The target is a DUF1840 domain-containing protein from an unclassified Halothiobacillus.

Target sequence: MPQINPDEENFIMVTFTCRADASITMSEKDAFSMLEIMGQDTIVPGSILEADVPEAFHRLEAAIDARNSANPVKESAEKDILKGTVHLAQALVDLFAAAVKNQCNVTWFESSSLI

Starting minibinder: DDDDADAEDELREILREMQQPISQFQQFQRQMLENFGGDGNKDLLEYLFQNFQDFIKEQQDKLDEAFRRFRERRRRK

Folding the sequences together gives this model.
């Protein structure tokens, strides 16, 4: 059961989707960070066609792995702040993994919070 | 003679046109919340979340079909 608690009404969000998995919605700031990691322009709406999806997936995975390794002495307070962002990044990795497996395009577009 | 440039323009236009229905759909969902959403109406919120997921999946399916047709035409040159 999803737990959706809106911070602000009409907050601008970005939704990533592919045929093979459920869509993932995140803030515009978080989405731009993910797009930059994947080597994409921060342009919405946009798409990564299936032939290019594996490279984007690998970049995203590598960035998550590098972040974990680069901060071995990180304090627990920063870990708490990052857990929401790490959760979103992992969900996006799962979406891209499904897209690689099923040879699907990935698309993103502007959306808004319902609440 | 400008097939590649036309292809990029077509793909960008398809993406741009997909955005408008999504915005309209969310506007409708906001009206439902305004009209029927009391504080703590979890059933409505859960319905609207699933409704959005279903709608987005439908839009992705249409987009994938458009991309597939586009790639198939160019592959058969």
């Amino acid at each position: 059961m999803p737990q959706i608690n809106p911070d602000e009404e009409n907050f601008i969000m970005v939704t990533f989707t592919c045929r093979a998995d459920a869509s993932i919605t995140m803030s515009e700031k978080d989405a731009f960070s993910m797009l930059e990691i994947m080597g994409q322009d921060t342009i919405v709406p946009g798409s990564i066609l299936e032939a290019d999806v594996p490279e984007a997936f690998h970049r995203l995975e590598a960035a998550i792995d590098a972040r974990n390794s680069a901060n071995p002495v990180k304090e627990s307070a920063e870990k708490d702040i990052l857990k929401g962002t790490v959760h979103l990044a992992q969900a996006l990795v799962d979406l891209f993994a499904a897209a690689v497996k099923n040879q699907c395009n990935v698309t993103w577009f502007e959306s808004s919070s319902l609440i | 003679d400008d097939d590649d440039a036309d292809a990029e323009d077509e793909l960008r236009e398809i993406l741009r046109e997909m955005q408008q229905p999504i915005s309209q759909f969310q506007q409708f969902q906001r009206q439902m919340l305004e009209n029927f959403g009391g504080d703590g109406n979890k059933d409505l919120l859960e319905y609207l979340f699933q409704n959005f997921q279903d709608f987005i999946k439908e839009q992705q399916d249409k987009l994938d079909e458009a991309f597939r047709r586009f790639r198939e035409r160019r592959r058969r040159k």

Every structure and effect described here is a computed prediction, with no experiment to confirm it.

We begin with a mutant carrying Q19N and Q60M in the binder, and predicted affinity falls sharply. In the starting design, Q19 on the first helix hydrogen-bonds to the backbone of target E110, while Q60 on the second lies against target T17 and C18 and hydrogen-bonds to T107. Asparagine has less reach, and methionine lacks the amide. Either loss could matter, but the mutant has no reliable pose to inspect. The starting sequence remains our working design.

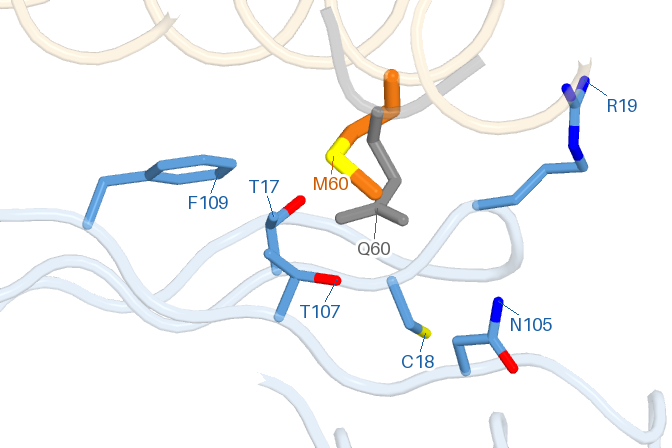
Q60M near target T17, C18 and T107, with the old side chain in gray, the new one in orange and target residues in blue. These views use one predicted model apiece and draw its polar contacts as dashes; the text follows the consensus of the predictions, so the two can differ.

Next come L11F and S23T, and predicted binding is improved. Binder position 23 makes no lasting contact as serine or threonine. Position 11, early in the first helix, goes from a leucine with no steady partner to a phenylalanine resting on target S47 and L49. The larger ring plausibly reaches a surface that leucine misses, though the substitutions are not tested apart. Both enter the working design.

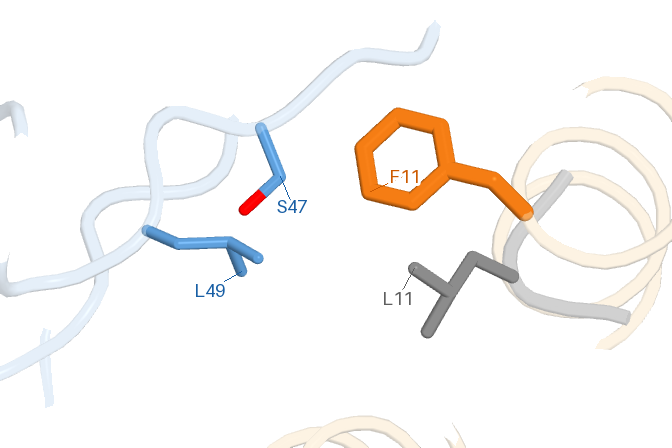
L11F with target S47 and L49.

The pair F49L and I56V is predicted to stabilize the complex. On the binder's second helix, F49 has no regular contact, whereas leucine there meets target L114. Valine at 56 keeps isoleucine's contacts with target T17 and F109, and neighboring binder K57 now leans on target R19. Smaller hydrophobic side chains may let this helix settle more comfortably. We carry both forward.

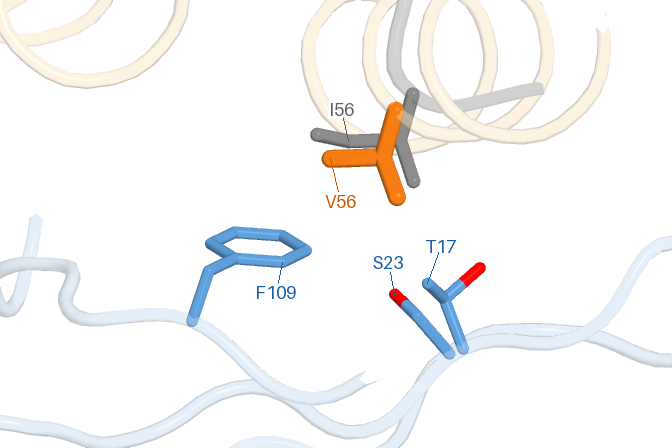
I56V with target T17, S23 and F109.

With Q26E and L49Q, predicted affinity decreases. Binder Q26 hydrogen-bonds to both the backbone and the side chain of target S112, and glutamate keeps only the backbone bond. Glutamine at binder position 49 gives up target L114 to touch I115 and bond to its backbone. That new bond may not repay the loss of a leucine-to-leucine contact and the serine bond. The working design stands.

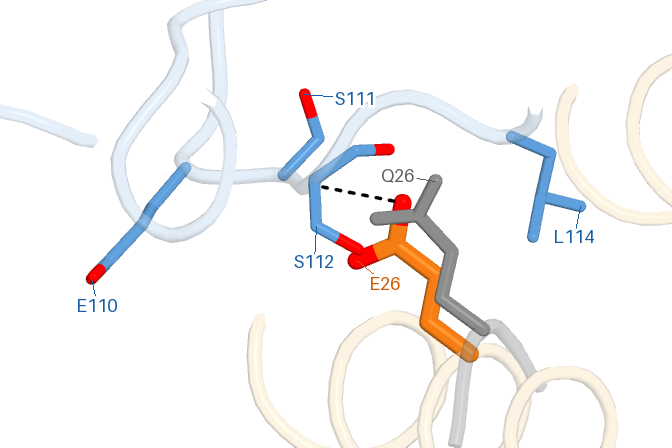
Q26E with target E110, S111, S112 and L114.

For L33M with F52L, the predicted effect is strongly negative. In the working design, binder L33 only grazes target L114, and binder F52 sits against target F109. Removing an aromatic partner of F109 is a plausible cause, but the model cannot place this mutant with confidence, and the methionine could also be responsible. We keep neither.

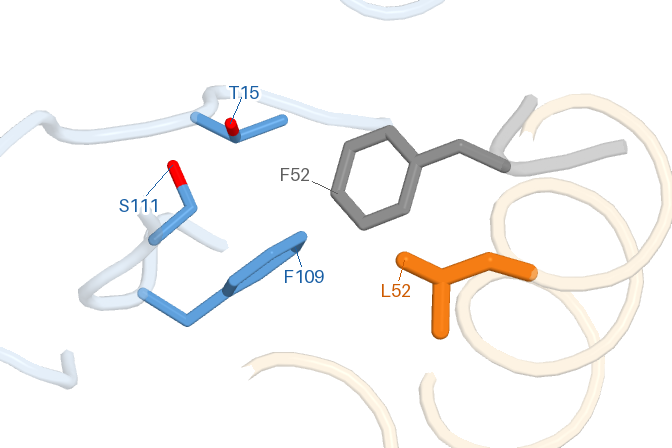
F52L laid onto the earlier design's pose, with target T15, F109 and S111.

Now Q19N is paired with Q53D, and predicted binding is reduced. Asparagine preserves the bond to the backbone of target E110 and also touches P45 and F109. Binder Q53, however, hydrogen-bonds to the side chain and backbone of target S23, and aspartate loses hold of that residue altogether. The shorter, charged side chain at 53 looks the likelier cost, and we set the mutant aside.

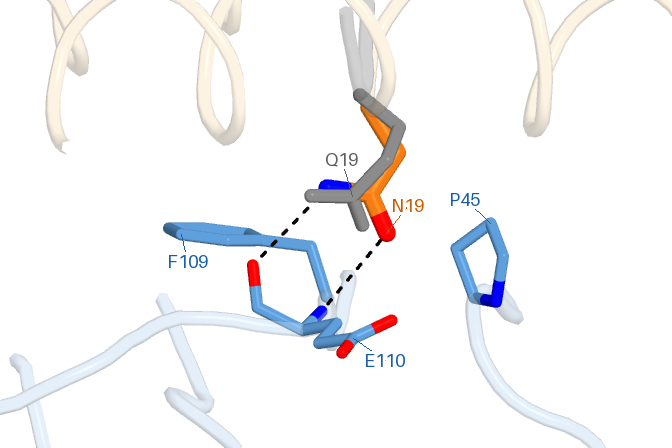
Q19N with target P45, F109 and E110.

Combining R16L, Q26E and N41T is predicted to destabilize the complex severely. Beforehand, binder R16 just brushes target P45, N41 has no stable partner, and Q26 is bonded to target S112. Position 26 has the most to lose, but with no trustworthy pose the contacts cannot explain so large a drop. None of these is retained.

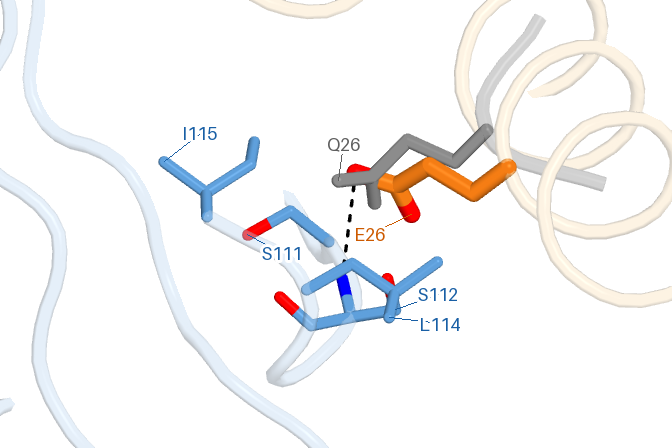
Q26E with target S111, S112, L114 and I115.

We turn to A5R and M18F, and predicted affinity rises. Binder position 5 stays clear of the target. At 18, phenylalanine covers the same target strand residues as methionine, T107 and F109, and its flat, rigid ring may fit them more closely. Elsewhere, binder F11 regains a contact with target S47 and binder K57 bonds to the backbone of target C18, while binder Q53 loosens its grip on target S23. This mutant becomes the working design.

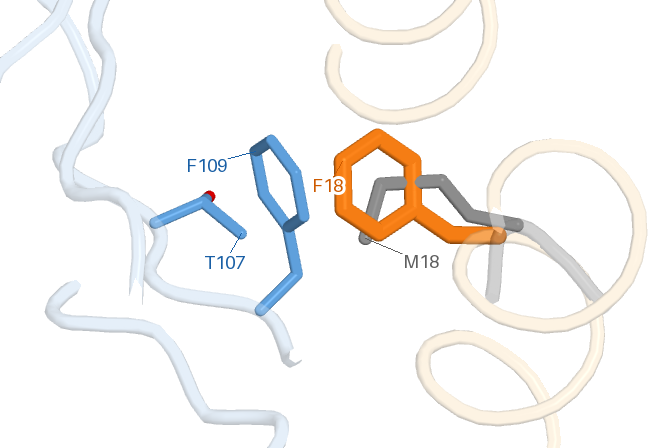
M18F with target T107 and F109.

When F11M and L49Y go in together, the predicted effect is negative. Methionine at 11 fails to hold the ring's contacts with target S47 and L49. Tyrosine at binder position 49 leaves target L114 and only skims target S23. Both positions thus lose a hydrophobic contact, which seems to outweigh the hydrogen bonds that binder Q53 and Q60 recover. We stay with the working design.

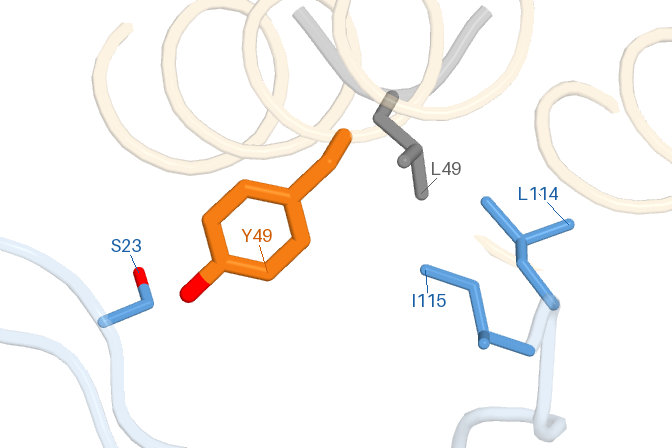
L49Y with target S23, L114 and I115.

The mutant with F11V and R71T shows a decrease in predicted affinity. Binder F11 and R71, on different helices, both touch target L49, and neither shorter replacement keeps a steady contact. Leucine, methionine and valine have now all missed this patch from position 11, suggesting that it takes a large ring to reach it. The substitutions are dropped.

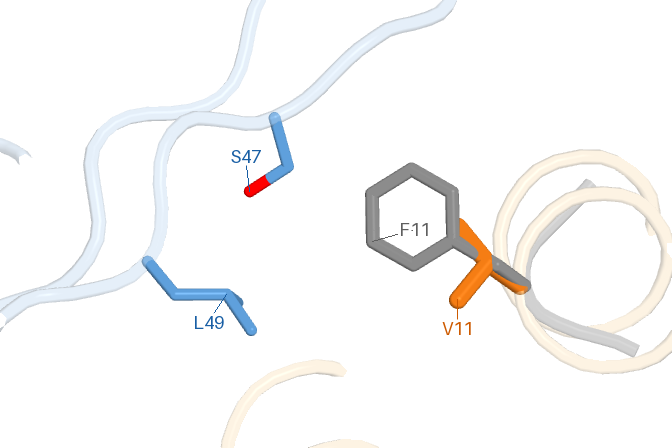
F11V with target S47 and L49.

Introducing N41T, D43E and D61L increases predicted affinity. Binder positions 41 and 43 have no consistent target contact before or after. D61 forms a salt bridge with target R19 in the starting design, but by now hardly reaches it. Leucine lies against that arginine, probably using the nonpolar stretch of its side chain, and binder Q60 recovers its contact with target T17 and its bond to T107. The credit cannot be divided, and all three join the working design.

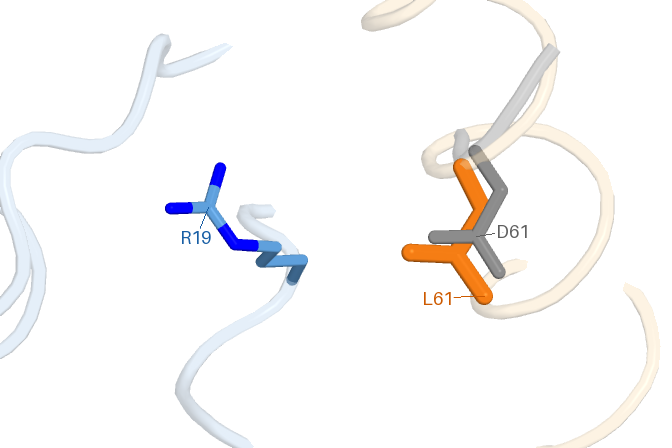
D61L with target R19.

R16L, Q26E and G40A together are predicted to destabilize the complex. Leucine at 16 gains a contact with target P45, and position 40, in the binder's loop, stays away from the target. Glutamate at 26 keeps its bond to the backbone of target S112 but loses the side-chain bond and its close fit against that serine. This loss may outweigh the new proline contact, and we do not adopt the mutant.

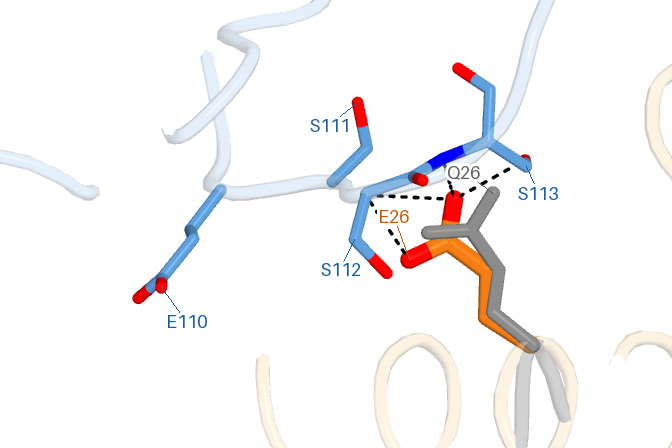
Q26E with target E110, S111, S112 and S113.

With Q26E and R30K, predicted binding is reduced. Binder Q26 and R30, a helical turn apart, both hydrogen-bond to target S112. Glutamate retains only the backbone bond, while lysine abandons the serine for target L114. Binder L45 also slips off target I115. The hold on this target loop appears to loosen, and the working design is left as it is.

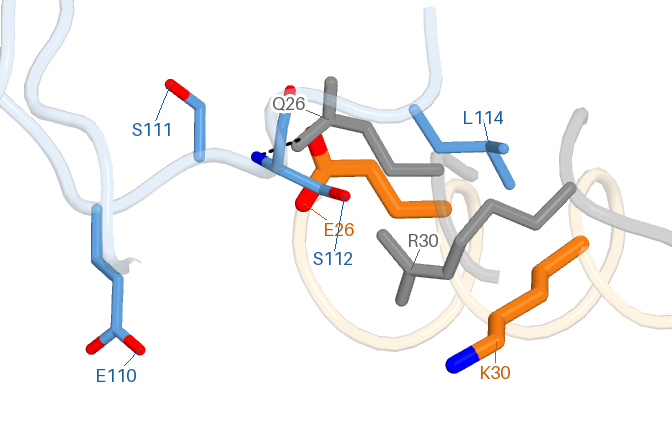
Q26E and R30K with target E110, S111, S112 and L114.

Pairing D3A with Q26E makes predicted affinity fall. Binder position 3 does not engage the target in either form, so this is our clearest view of position 26, although it is not an isolated test. The bond to the side chain of target S112 disappears again, as do the contacts of binder L45 with target I115 and binder Q60 with target T17. Glutamate cannot donate a hydrogen bond as glutamine can, and its charge may be unwelcome near target E110. Neither substitution stays.

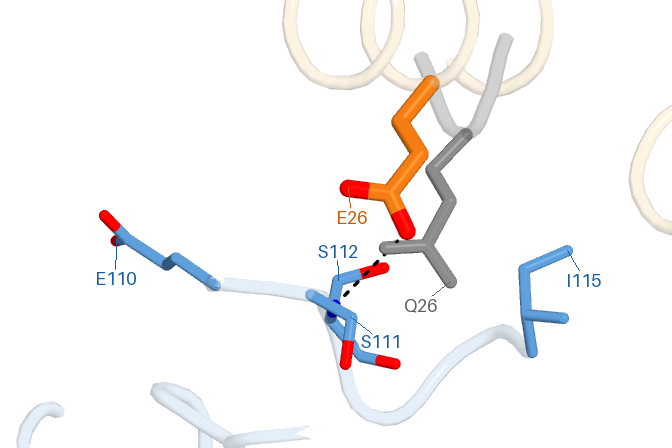
Q26E with target E110, S111, S112 and I115.

For L61E and F67R, predicted binding is greatly reduced. In the working design, binder L61 rests on target R19, and binder F67 covers target S47 and L49. Glutamate could in principle pair with R19, but arginine at 67 brings a charge to a patch that a ring has covered. That mismatch is a reasonable suspect, though no dependable pose emerges to confirm it. We discard the pair.

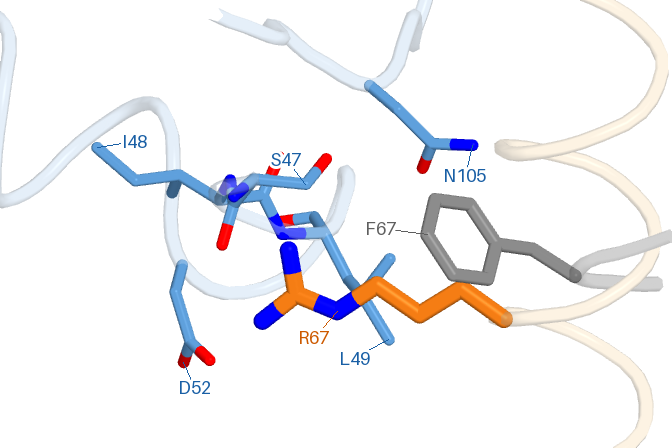
F67R laid onto the earlier design's pose, with target S47, I48, L49, D52 and N105.

The combination of Q26E, R30K and G40A has a negative predicted effect. Alanine in the binder's loop adds no contact. Glutamate and lysine again leave only the backbone bond to target S112, with the lysine moving to target L114. Binder L45 loses target I115, and binder V56 and Q60 both lose target T17, hinting that the disturbance spreads to the second helix. We keep the working design.

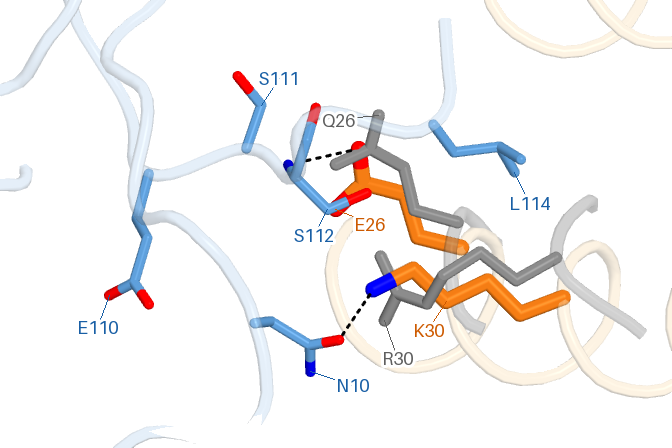
Q26E and R30K with target N10, E110, S111, S112 and L114.

With L48W and V56M, predicted affinity decreases steeply. Tryptophan at 48, like leucine, makes only glancing contact with target L114, and methionine at 56 still touches target T17 and F109. Around them, binder F18 loses target T107 and binder F52 loses target F109, which binder Q19 and L63 now touch. The added bulk may displace the aromatic rings, but these shifts do not fully explain the size of the drop. The mutant is not kept.

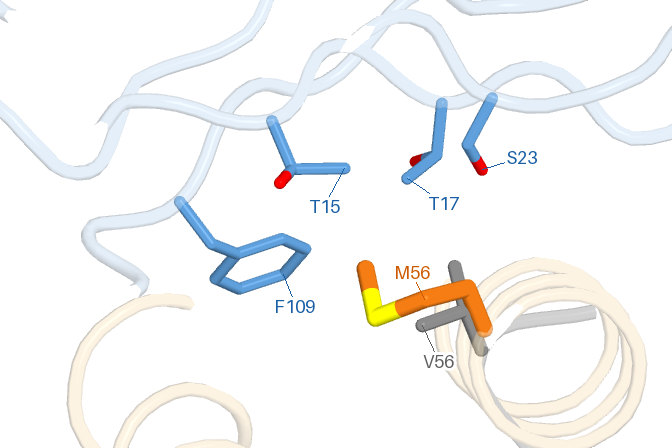
V56M with target T15, T17, S23 and F109.

The best design overall is therefore the working design, carrying A5R, L11F, M18F, S23T, N41T, D43E, F49L, I56V and D61L. It has a confidently modelled interface and is predicted to bind far better than the starting design.

Final sequence: DDDDRDAEDEFREILREFQQPITQFQQFQRQMLENFGGDGTKELLEYLLQNFQDFVKEQQLKLDEAFRRFRERRRRK

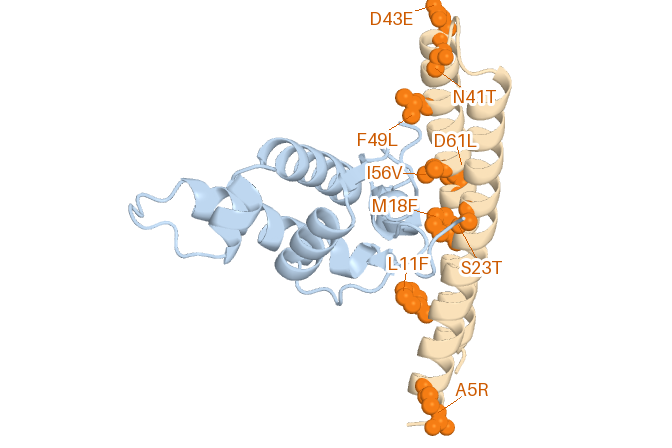
The final complex, with the target in pale blue, the binder in pale orange and side chains that differ from the start as orange spheres.

So what does this target want from a binder? Since every mutant combines substitutions, the preferences are inferences. The predictions favor hydrophobic cover over the target's strands, with binder F18, I22, F52 and a compact V56 around target F109, and binder L15 on target P45 and G46. At target L49, they favor aromatic rings at binder positions 11 and 67, backed by the long side chain of R71. Near target L114 and I115, they favor leucines at binder positions 33, 45 and 49, although the contact from 49 comes and goes.

Among the polar contacts, the predictions favor binder Q26 and R30 for target S112, and glutamines at 19, 53 and 60 for the target's E110 backbone, S23 and T107. Target R19 is well served by a salt bridge from binder D64 alongside a leucine at 61. The predictions argue against glutamate at binder position 26, which appears only in mutants that fare worse. With less certainty, they also discourage giving up the rings at 11, 52 and 67, shortening the glutamine at 53, or adding bulk at 48 and 56.